# A nanobody against a Lacticaseibacillus bacteriocin immunity protein

The nanobody covers two helical stretches of its target, a bacteriocin immunity protein from Lacticaseibacillus, along with the loop residues that follow each. This surface mixes hydrophobic side chains with polar and charged ones. Every structure and binding effect described here is inferred by computation, not observed in an experiment.

Target sequence: MAVDEKQALIAKMLKLQHLFEPQTDEISQEVVVKIKQVVDRLAKKRIQGANIEPEVHPVSIFIRDRMLDHHYQITAEQRDALFDMEEAAQEIAKKFFISFPGISGPL

Starting nanobody: QVQLQESGGGLVQAGGSLRLSCKASGITVKDYLMTWYRQAPGKERELVALIHTDGFTVTVDSVKGRFTISRDNVQNTVYLEMNNLKPEDTAVYYCNAFNAETVQDYWGQGTQVTVSS

Backbone model:
């Protein structure tokens, strides 16, 4: 169950990576590198449960900061893939939080 | 120097099977995020499957249940077992090795897979 959800999240991240890979500008290439590094971390067996969703945040923040501060534009397809990744990570976090009542609430 | 050598491609009928190999030299495959990509004519390269240094694997939905990635650390080789092949699997398949700490990326030359109906 948890392994299947992490695999599905990583698949969504790989879709996002694919959508940026053809773009050769510096920011797009940095997005690809960031995604690959996070996928590497997420795939480690010790990254489970509540530890999954925080690992995704650096990708989201990187892209969104560039859109805000550097006039970086992304396609509708890239935006939808970004949202799909974020939603999948949040759904995993919600499921773990419910399943682990000894630790309550967001930080 | 680092070399990744793909092999095992060819022509196969729909429903058939192939096993691709990616033999590495100059790196140890166990220490890299090893990935199979494919690129069909007129299309962009897409990821197919990966195997992490810990042995965790991912396959994309379009090939899930049909393709399996594996690693042989003694032979220093990564495999892609492809079953129930379909014409849409026709592409050049590439092996990639990525090290997240050094941000190093190595590519093989590719091997052609052609699936006839």
């Amino acid at each position: 169950m948890a392994v299947d959800e992490k695999q599905a999240l990583i698949a969504k991240m790989l879709k996002l990576q694919h959508l940026f890979e053809p773009q050769t500008d510096e920011i797009s290439q940095e997005v690809v590198v960031k995604i690959k590094q996070v996928v590497d971390r997420l795939a480690k067996k010790r990254i489970q449960g509540a530890n999954i969703e925080p690992e995704v945040h650096p990708v989201s923040i990187f892209i969104r900061d560039r859109m805000l501060d550097h006039h970086y534009q992304i396609t509708a397809e890239q935006r939808d893939a970004l949202f799909d990744m974020e939603e999948a990570a949040q759904e995993i976090a919600k499921k773990f939080f419910i399943s682990f009542p000894g630790i309550s609430g967001p930080l | 120097q680092v070399q990744l050598q793909e092999s095992g491609g060819g022509l196969v009928q729909a429903g058939g099977s192939l096993r691709l190999s990616c033999k590495a030299s100059g790196i140890t495959v166990k220490d890299y995020l090893m990935t199979w990509y494919r690129q069909a004519p007129g299309k962009e390269r897409e990821l197919v499957a990966l195997i992490h240094t810990d042995g965790f694997t991912v396959t994309v939905d379009s090939v899930k249940g049909r393709f399996t990635i594996s690693r042989d650390n003694v032979q220093n080789t990564v495999y892609l077992e492809m079953n129930n092949l379909k014409p849409e699997d026709t592409a050049v398949y590439y092996c990639n090795a990525f090290n997240a700490e050094t941000v190093q990326d190595y590519w093989g030359q590719g091997t052609q897979v052609t699936v006839s109906s």

Residues are numbered sequentially along each chain, and all mutations are in the binder. At the start, its CDR2 loop lies over target Ile10 and the stretch from Asp40 to Lys45. CDR3 meets target Val33, Lys36, Gln37 and Asp40, while the framework reaches target Leu14, Gln17 and Pro22.

## CDR2 and the surface around target Ala43

Q: What does Val29Phe/His52Ile, in CDR1 and CDR2, do to the starting design?

A: Computed binding goes up, and this becomes the running best. Ile52 gives up histidine's hydrogen bonds to target Asp40 but still rests against Ala43 and Lys44, whose nonpolar portions plausibly suit it. Elsewhere, binder Leu33 now touches target Asp40, and binder Tyr37 and Thr53 gain hydrogen bonds to target Glu21 and Lys44, respectively. Position 29 makes no lasting contact before or after, though the two mutations' effects cannot be separated.

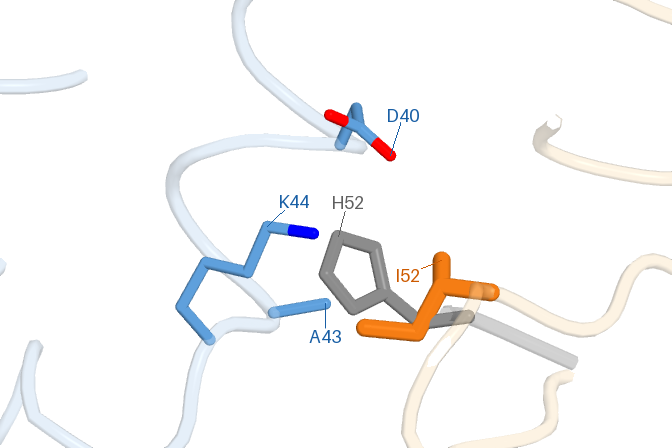
His52Ile, with the old side chain in gray, the new one in orange, and target Asp40, Ala43 and Lys44 in blue. In every panel, a dashed line is a polar contact in that particular model; the text goes by what most predictions agree on, which may be fewer bonds.

Q: How does Phe56Ser, in CDR2, fare?

A: Predicted affinity decreases sharply. The ring lay against target Gln7, Ile10 and Ala43, and the variant cannot be placed reliably on the target. Serine probably removes hydrophobic packing that this particular design relies on.

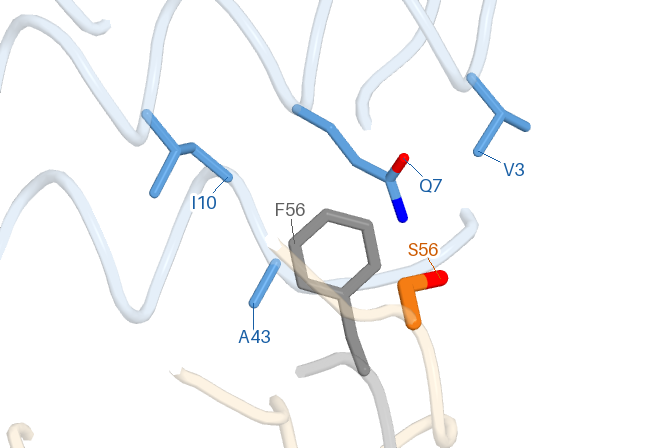
Phe56Ser beside target Val3, Gln7, Ile10 and Ala43.

Q: What follows from Ile52Leu/Phe56Trp, both in CDR2?

A: The modelled interface deteriorates badly, with no dependable binding position. Ile52 touched target Ala43 and Lys44, and Phe56 shared Ala43 with it. Both replacements are hydrophobic, so altered branching or extra bulk is a likelier cause than polarity.

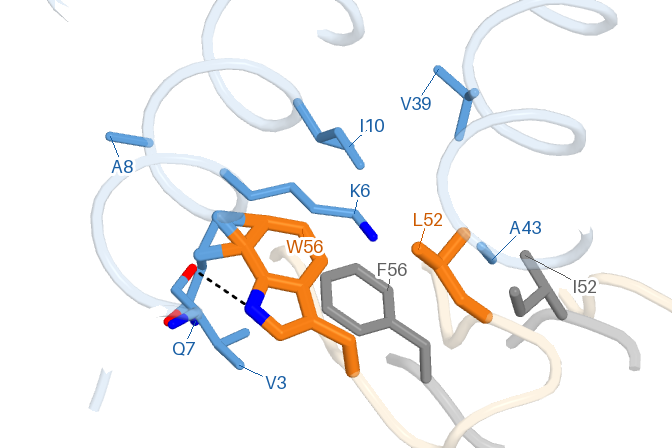
Ile52Leu/Phe56Trp near target Gln7, Ile10, Val39 and Ala43.

Q: What happens with Val58Arg/Ala100Lys, in CDR2 and CDR3?

A: The modelled interaction gets much weaker. Val58 sat against target Ile10, Ala11 and Leu14, while Ala100 touched target Gln37 and Asp40 and hydrogen-bonded to Gln37 through its backbone. Long, charged side chains may fit poorly in these spots, but the variant's placement is too uncertain to tell.

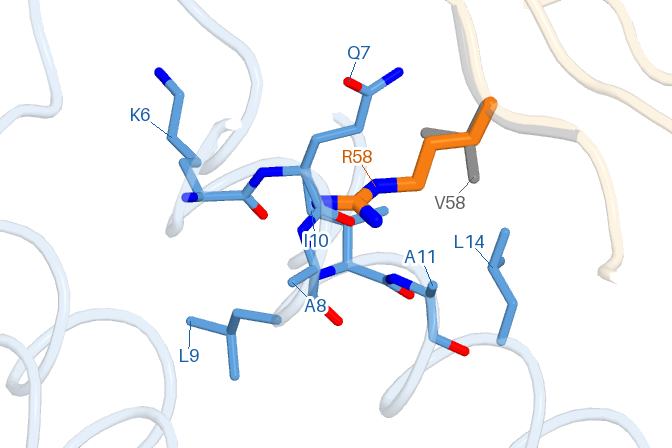
Val58Arg, laid onto the earlier design's pose, with target Ile10, Ala11 and Leu14.

Q: What is the effect of Phe56Thr?

A: Computed binding goes down steeply, and no clear binding arrangement emerges. Threonine offers a methyl group that serine lacks, but here it apparently cannot replace the ring's contact with target Gln7, Ile10 and Ala43.

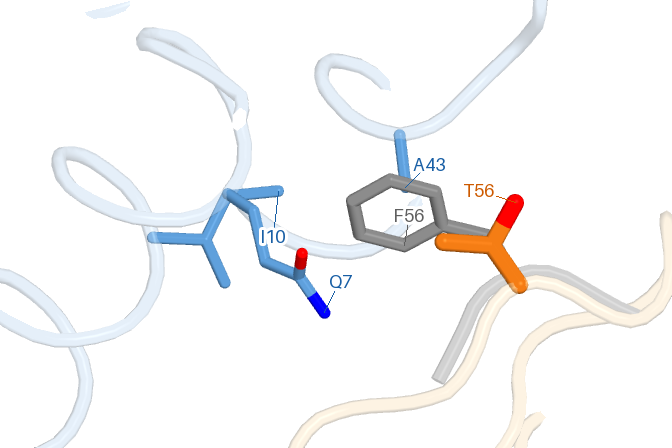
Phe56Thr, laid onto the earlier design's pose, with target Gln7, Ile10 and Ala43.

## The CDRs along target Val33 to Lys44

Q: How does Leu33Ile/Phe56Val/Phe98Asp, one mutation in each CDR, turn out?

A: It is predicted to diminish binding greatly. Leu33 touched target Asp40, Phe56 covered the target's Ile10 patch, and Phe98 lay along target Lys36 and Gln37. The variant has no trustworthy placement. Losing both rings could be responsible, as could bringing an acid near target Asp40.

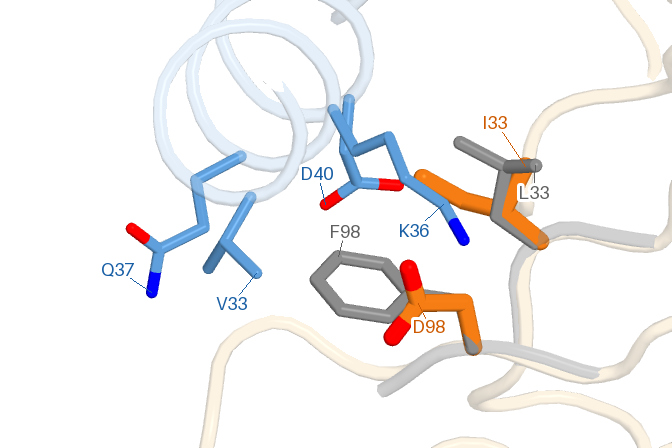
Leu33Ile/Phe98Asp, laid onto the earlier design's pose, with target Lys36, Gln37 and Asp40.

Q: What comes of Ile52His/Val103Asn, in CDR2 and CDR3?

A: Predicted affinity decreases by a wide margin, and the binding position becomes uncertain. Ile52 met target Ala43 and Lys44, and Val103 met target Val33. The starting design accommodated His52, which casts some suspicion on putting polar asparagine against a valine, although the reversion may also cost something.

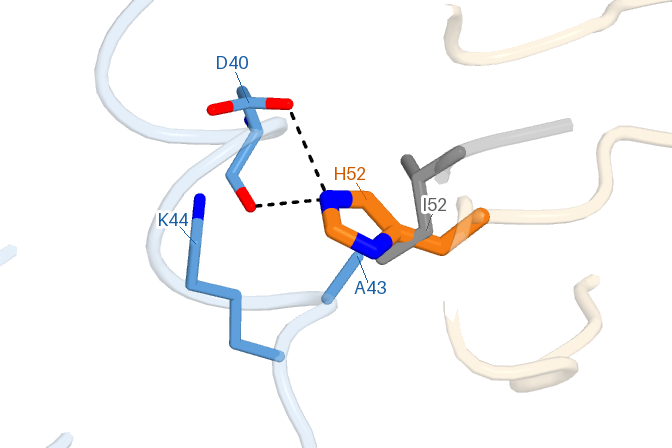
Ile52His beside target Asp40, Ala43 and Lys44.

Q: Where does Leu50Val/Ile52Trp, within CDR2, lead?

A: The modelled interaction gets weaker. Leu50 reached target Leu14, and Ile52 fitted against target Ala43 and Lys44. Valine may be too short or tryptophan too bulky, but there is no reliable model of the new contacts.

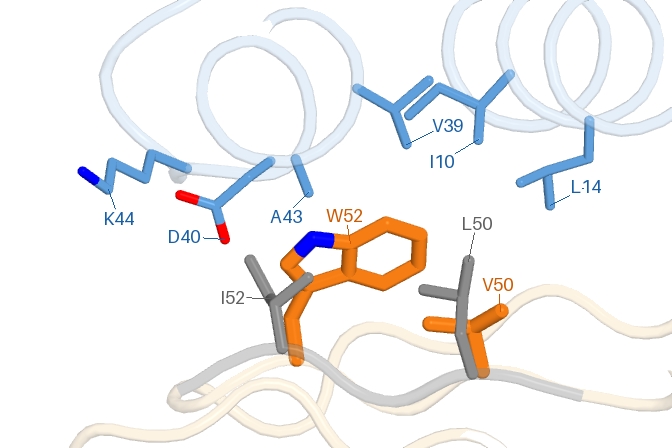
Leu50Val/Ile52Trp among target Leu14, Val39, Ala43 and Lys44.

Q: What does Leu33Met, in CDR1, do?

A: The modelled interface improves, and Met33 is carried into the running best. Where leucine touched target Asp40, methionine lies against target Lys36. Its longer, unbranched side chain probably adapts well to the hydrocarbon stem of that lysine. As the only mutation, it can take the credit.

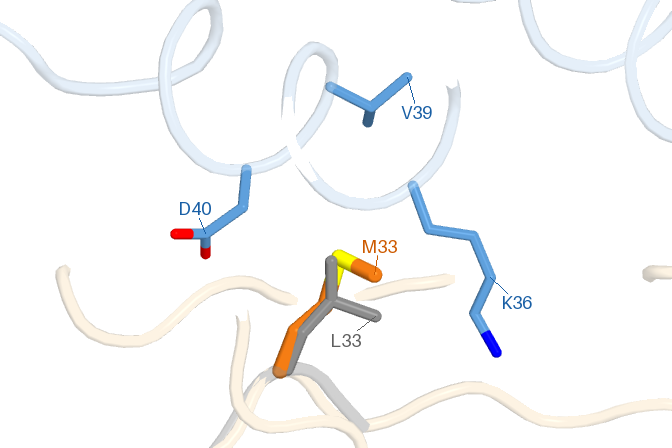
Leu33Met with target Lys36, Val39 and Asp40.

Q: How does the design respond to Phe98Gly, in CDR3?

A: Computed binding goes down a long way, leaving no settled position on the target. The ring covered target Lys36 and Gln37. Glycine removes that surface and may also loosen the loop.

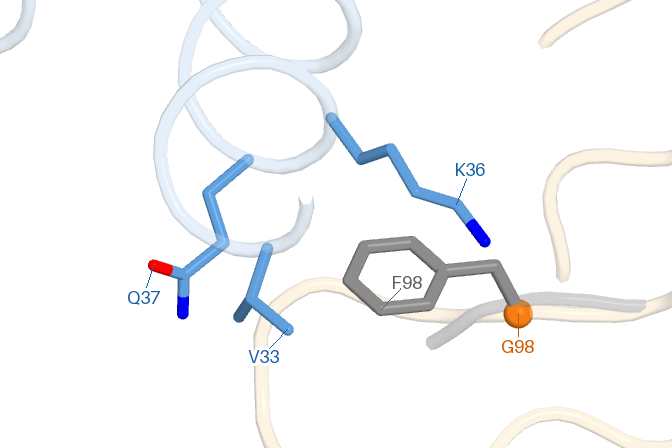
Phe98Gly, laid onto the earlier design's pose, with target Val33, Lys36 and Gln37.

Q: What about Val103Gly, further along CDR3?

A: This mutation is predicted to diminish binding severely, and the variant cannot be positioned with confidence. Binder Val103 rested on target Val33. Together with the asparagine trial, this suggests that even a small hydrophobic contact can matter.

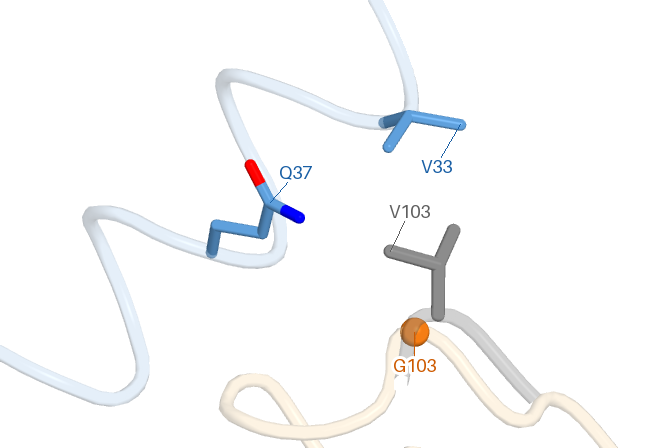
Val103Gly near target Val33 and Gln37.

## CDR2, CDR3 and the target's lysines

Q: What results from Leu50Ile/Phe56Leu/Asp105Ser, spanning CDR2 and CDR3?

A: The modelled interface deteriorates greatly. Leu50 touched target Leu14, Phe56 lay against target Lys6, Gln7, Ile10 and Ala43, and Asp105 formed a salt bridge with target Lys36. Serine cannot keep that charge pairing, and the other mutations reshape hydrophobic contacts. With no credible placement, the blame cannot be divided.

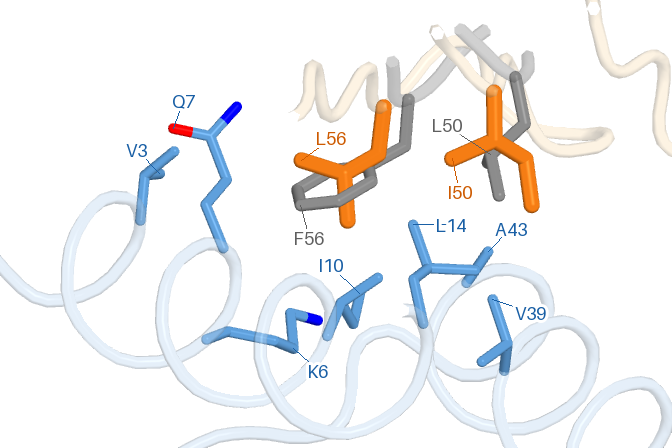
Leu50Ile/Phe56Leu with target Lys6, Gln7, Ile10, Leu14 and Ala43.

Q: How does Phe56Ser fare now that the binder carries Met33?

A: Predicted affinity again decreases sharply, and the binding position is unresolved. Met33 apparently does not make up for taking the ring away from target Lys6, Gln7, Ile10 and Ala43.

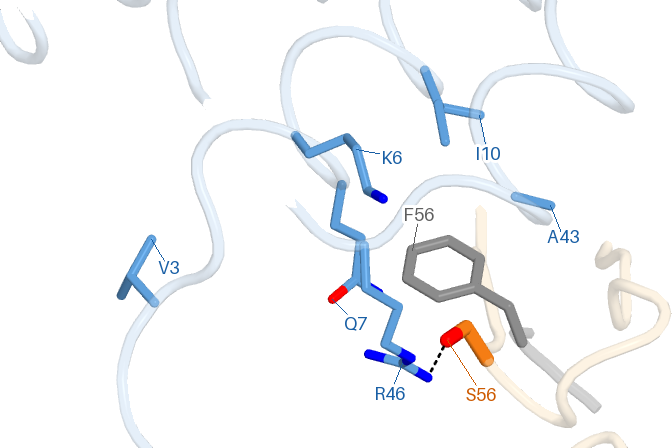
Phe56Ser with target Lys6, Gln7, Ile10, Ala43 and Arg46.

Q: What happens with Phe56Ser/Gln104Val, in CDR2 and CDR3?

A: The modelled interaction gets far weaker. Gln104 had no lasting contact with the target, and a valine there does not appear to offset the ring's lost packing around target Ile10. No convincing binding arrangement emerges.

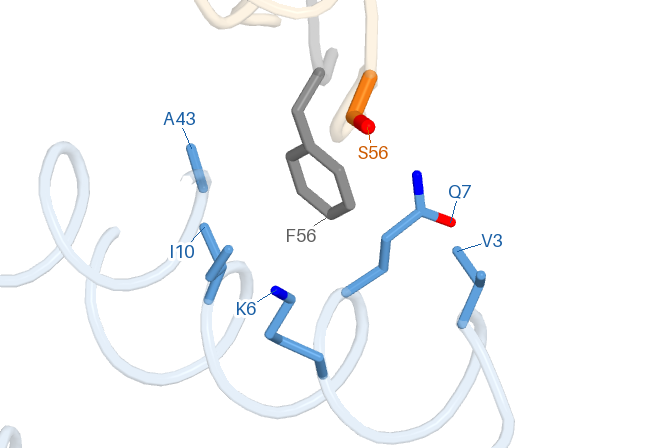
Phe56Ser facing target Val3, Lys6, Gln7, Ile10 and Ala43.

Q: What happens with Thr28Ile/Thr53Asp/Phe56Ser, in CDR1 and CDR2?

A: Computed binding goes up greatly, and all three mutations enter the running best. Thr53's hydrogen bond to target Lys44 becomes a salt bridge from Asp53. Ser56 trades the ring's packing for a hydrogen bond to the backbone of target Ala43, while position 28 makes no steady contact in either form. The backbones of binder Arg45 and Asp54 gain hydrogen bonds to target His18 and Lys45, respectively, and binder Tyr37 loses its bond to target Glu21.

Since Phe56Ser alone does so poorly, its effect must depend on its companions. Asp53 may anchor CDR2 so that serine becomes useful, though a contribution from Ile28 cannot be excluded.

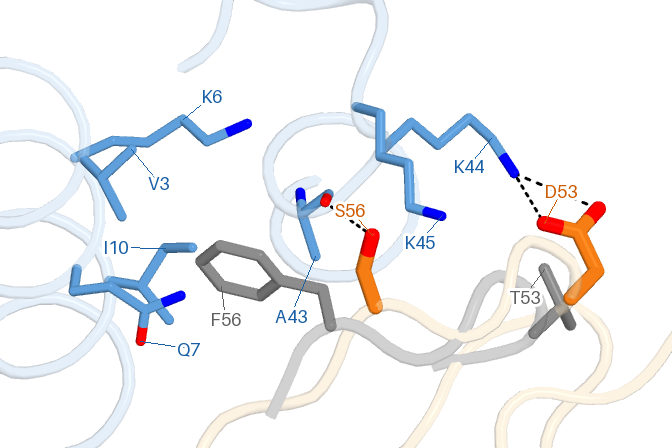
Thr53Asp/Phe56Ser with target Ile10, Ala43, Lys44 and Lys45.

Q: What is the effect of Leu50Ile/Phe98Arg/Ala100Ser, in CDR2 and CDR3?

A: Predicted affinity decreases steeply, and the binder shifts on the target. Leu50 only grazed target Leu14 and Val39, whereas Ile50 settles against Ile10, Ala11 and Leu14. Arg98 keeps the ring's contact with target Lys36 but not Gln37, adding hydrogen bonds to Gln17 and the Lys36 backbone and a salt bridge with Asp40. Ser100 still touches target Asp40 but loses alanine's packing and backbone hydrogen bond with Gln37.

Binder Met33 slides to target Val39 and Ala43, binder Asp31 gains a backbone hydrogen bond to target Lys44, and binder Tyr37 loses its bond to target Gln17. The new contacts look attractive, but apparently do not repay the disruption of the old arrangement.

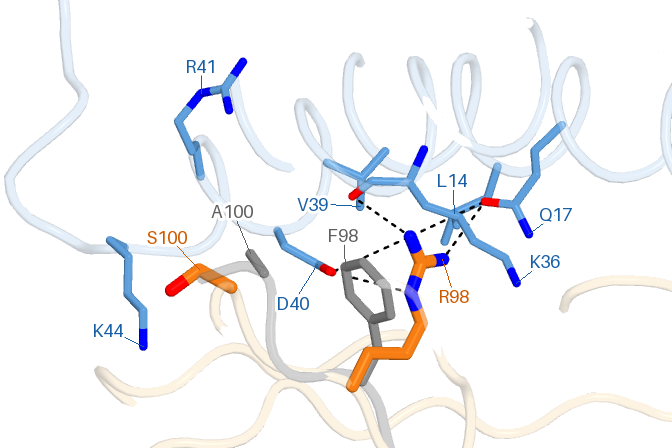
Phe98Arg/Ala100Ser, with the old binder laid onto the new pose, near target Gln17, Lys36 and Asp40.

Q: How does Ile52Asn/Asp53Thr/Val103Leu, in CDR2 and CDR3, turn out?

A: The modelled interface deteriorates severely, with no reliable placement. Asparagine puts a polar group where Ile52 met target Ala43 and Lys44, threonine cannot keep the salt bridge to Lys44, and leucine enlarges the side chain facing target Val33. Any of these could contribute.

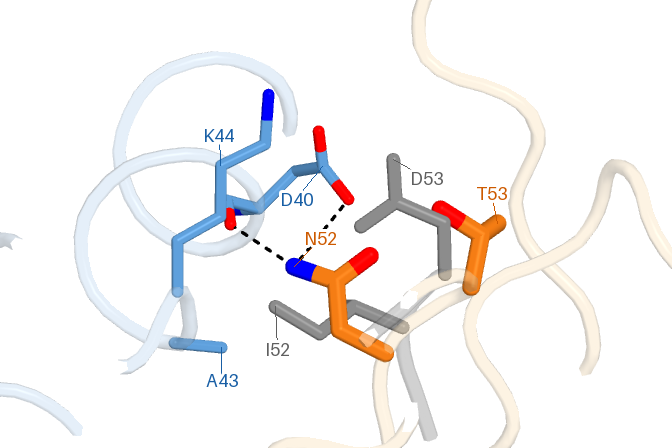
Ile52Asn/Asp53Thr beside target Asp40, Ala43 and Lys44.

Q: What does Asp54Ser/Ser56Phe/Val58Thr, all in CDR2, do?

A: It is predicted to diminish binding greatly. Asp54 lay against target Lys45 and hydrogen-bonded to it, but Ser54 only brushes target Ala43. Phe56 regains target Gln7, Ile10 and Ala43 in place of serine's hydrogen bond, and Thr58 swaps valine's contact with target Ile10 for a hydrogen bond to Gln7.

Binder Tyr37 recovers its bond to target Glu21, but binder Met33, Arg45 and Asp53 lose their links to target Asp40, His18 and Lys44, respectively. The restored ring seemingly cannot compensate for releasing the target's lysine loop.

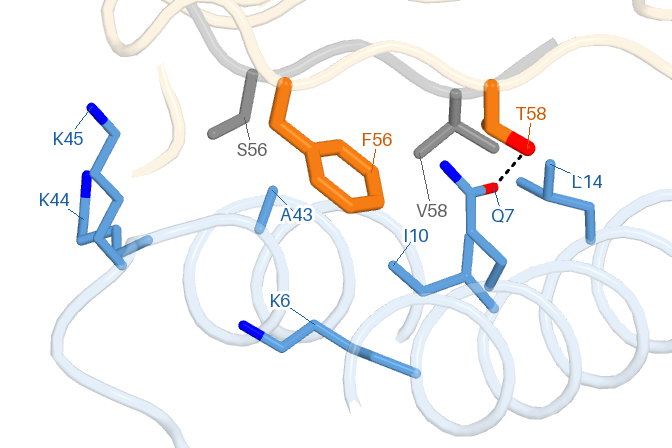
Ser56Phe/Val58Thr with target Gln7, Ile10, Ala43, Lys44 and Lys45.

## The whole interface

The best design overall carries Thr28Ile/Val29Phe/Leu33Met/His52Ile/Thr53Asp/Phe56Ser, and its predicted binding is far stronger than that of the start.

Final nanobody: QVQLQESGGGLVQAGGSLRLSCKASGIIFKDYMMTWYRQAPGKERELVALIIDDGSTVTVDSVKGRFTISRDNVQNTVYLEMNNLKPEDTAVYYCNAFNAETVQDYWGQGTQVTVSS

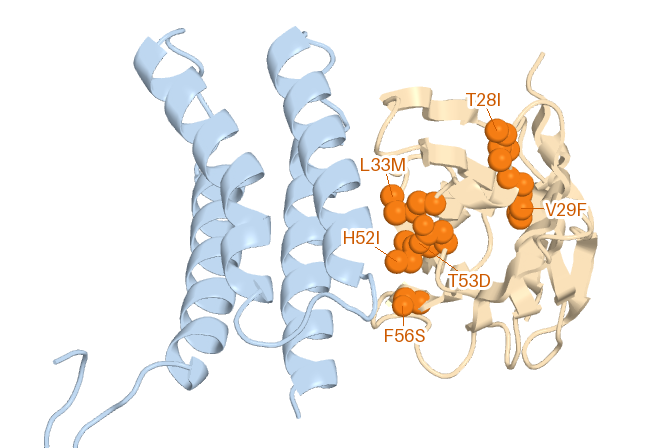
The final complex, with the target in pale blue, the binder in pale orange, and side chains that differ from the start as orange spheres.

At target Ala43 to Lys45, the predictions favor a CDR2 with hydrophobic Ile52, acidic Asp53 and Asp54, and a small hydrogen-bonding Ser56. Serine is favored only in the company of Asp53 and Ile28. Without that pair, designs with Phe56 beat every alternative tried.

Along target Val33 to Asp40, they favor flexible Met33, aromatic Phe98, small Ala100 and compact, hydrophobic Val103 on the binder, with Asp105 pairing with target Lys36. On the other helix, binder Val58 and Leu47 cover target Ile10 and Leu14, and binder Tyr37 hydrogen-bonds to target Gln17. Many of these preferences rest on combined mutations, and the framework positions were never varied.

The predictions argue against glycine at binder positions 98 and 103 and, less directly, against long positive side chains at 58, 98 and 100. They also disfavor gaining new contacts at the cost of the existing hold on target Gln37, Lys44 and Lys45.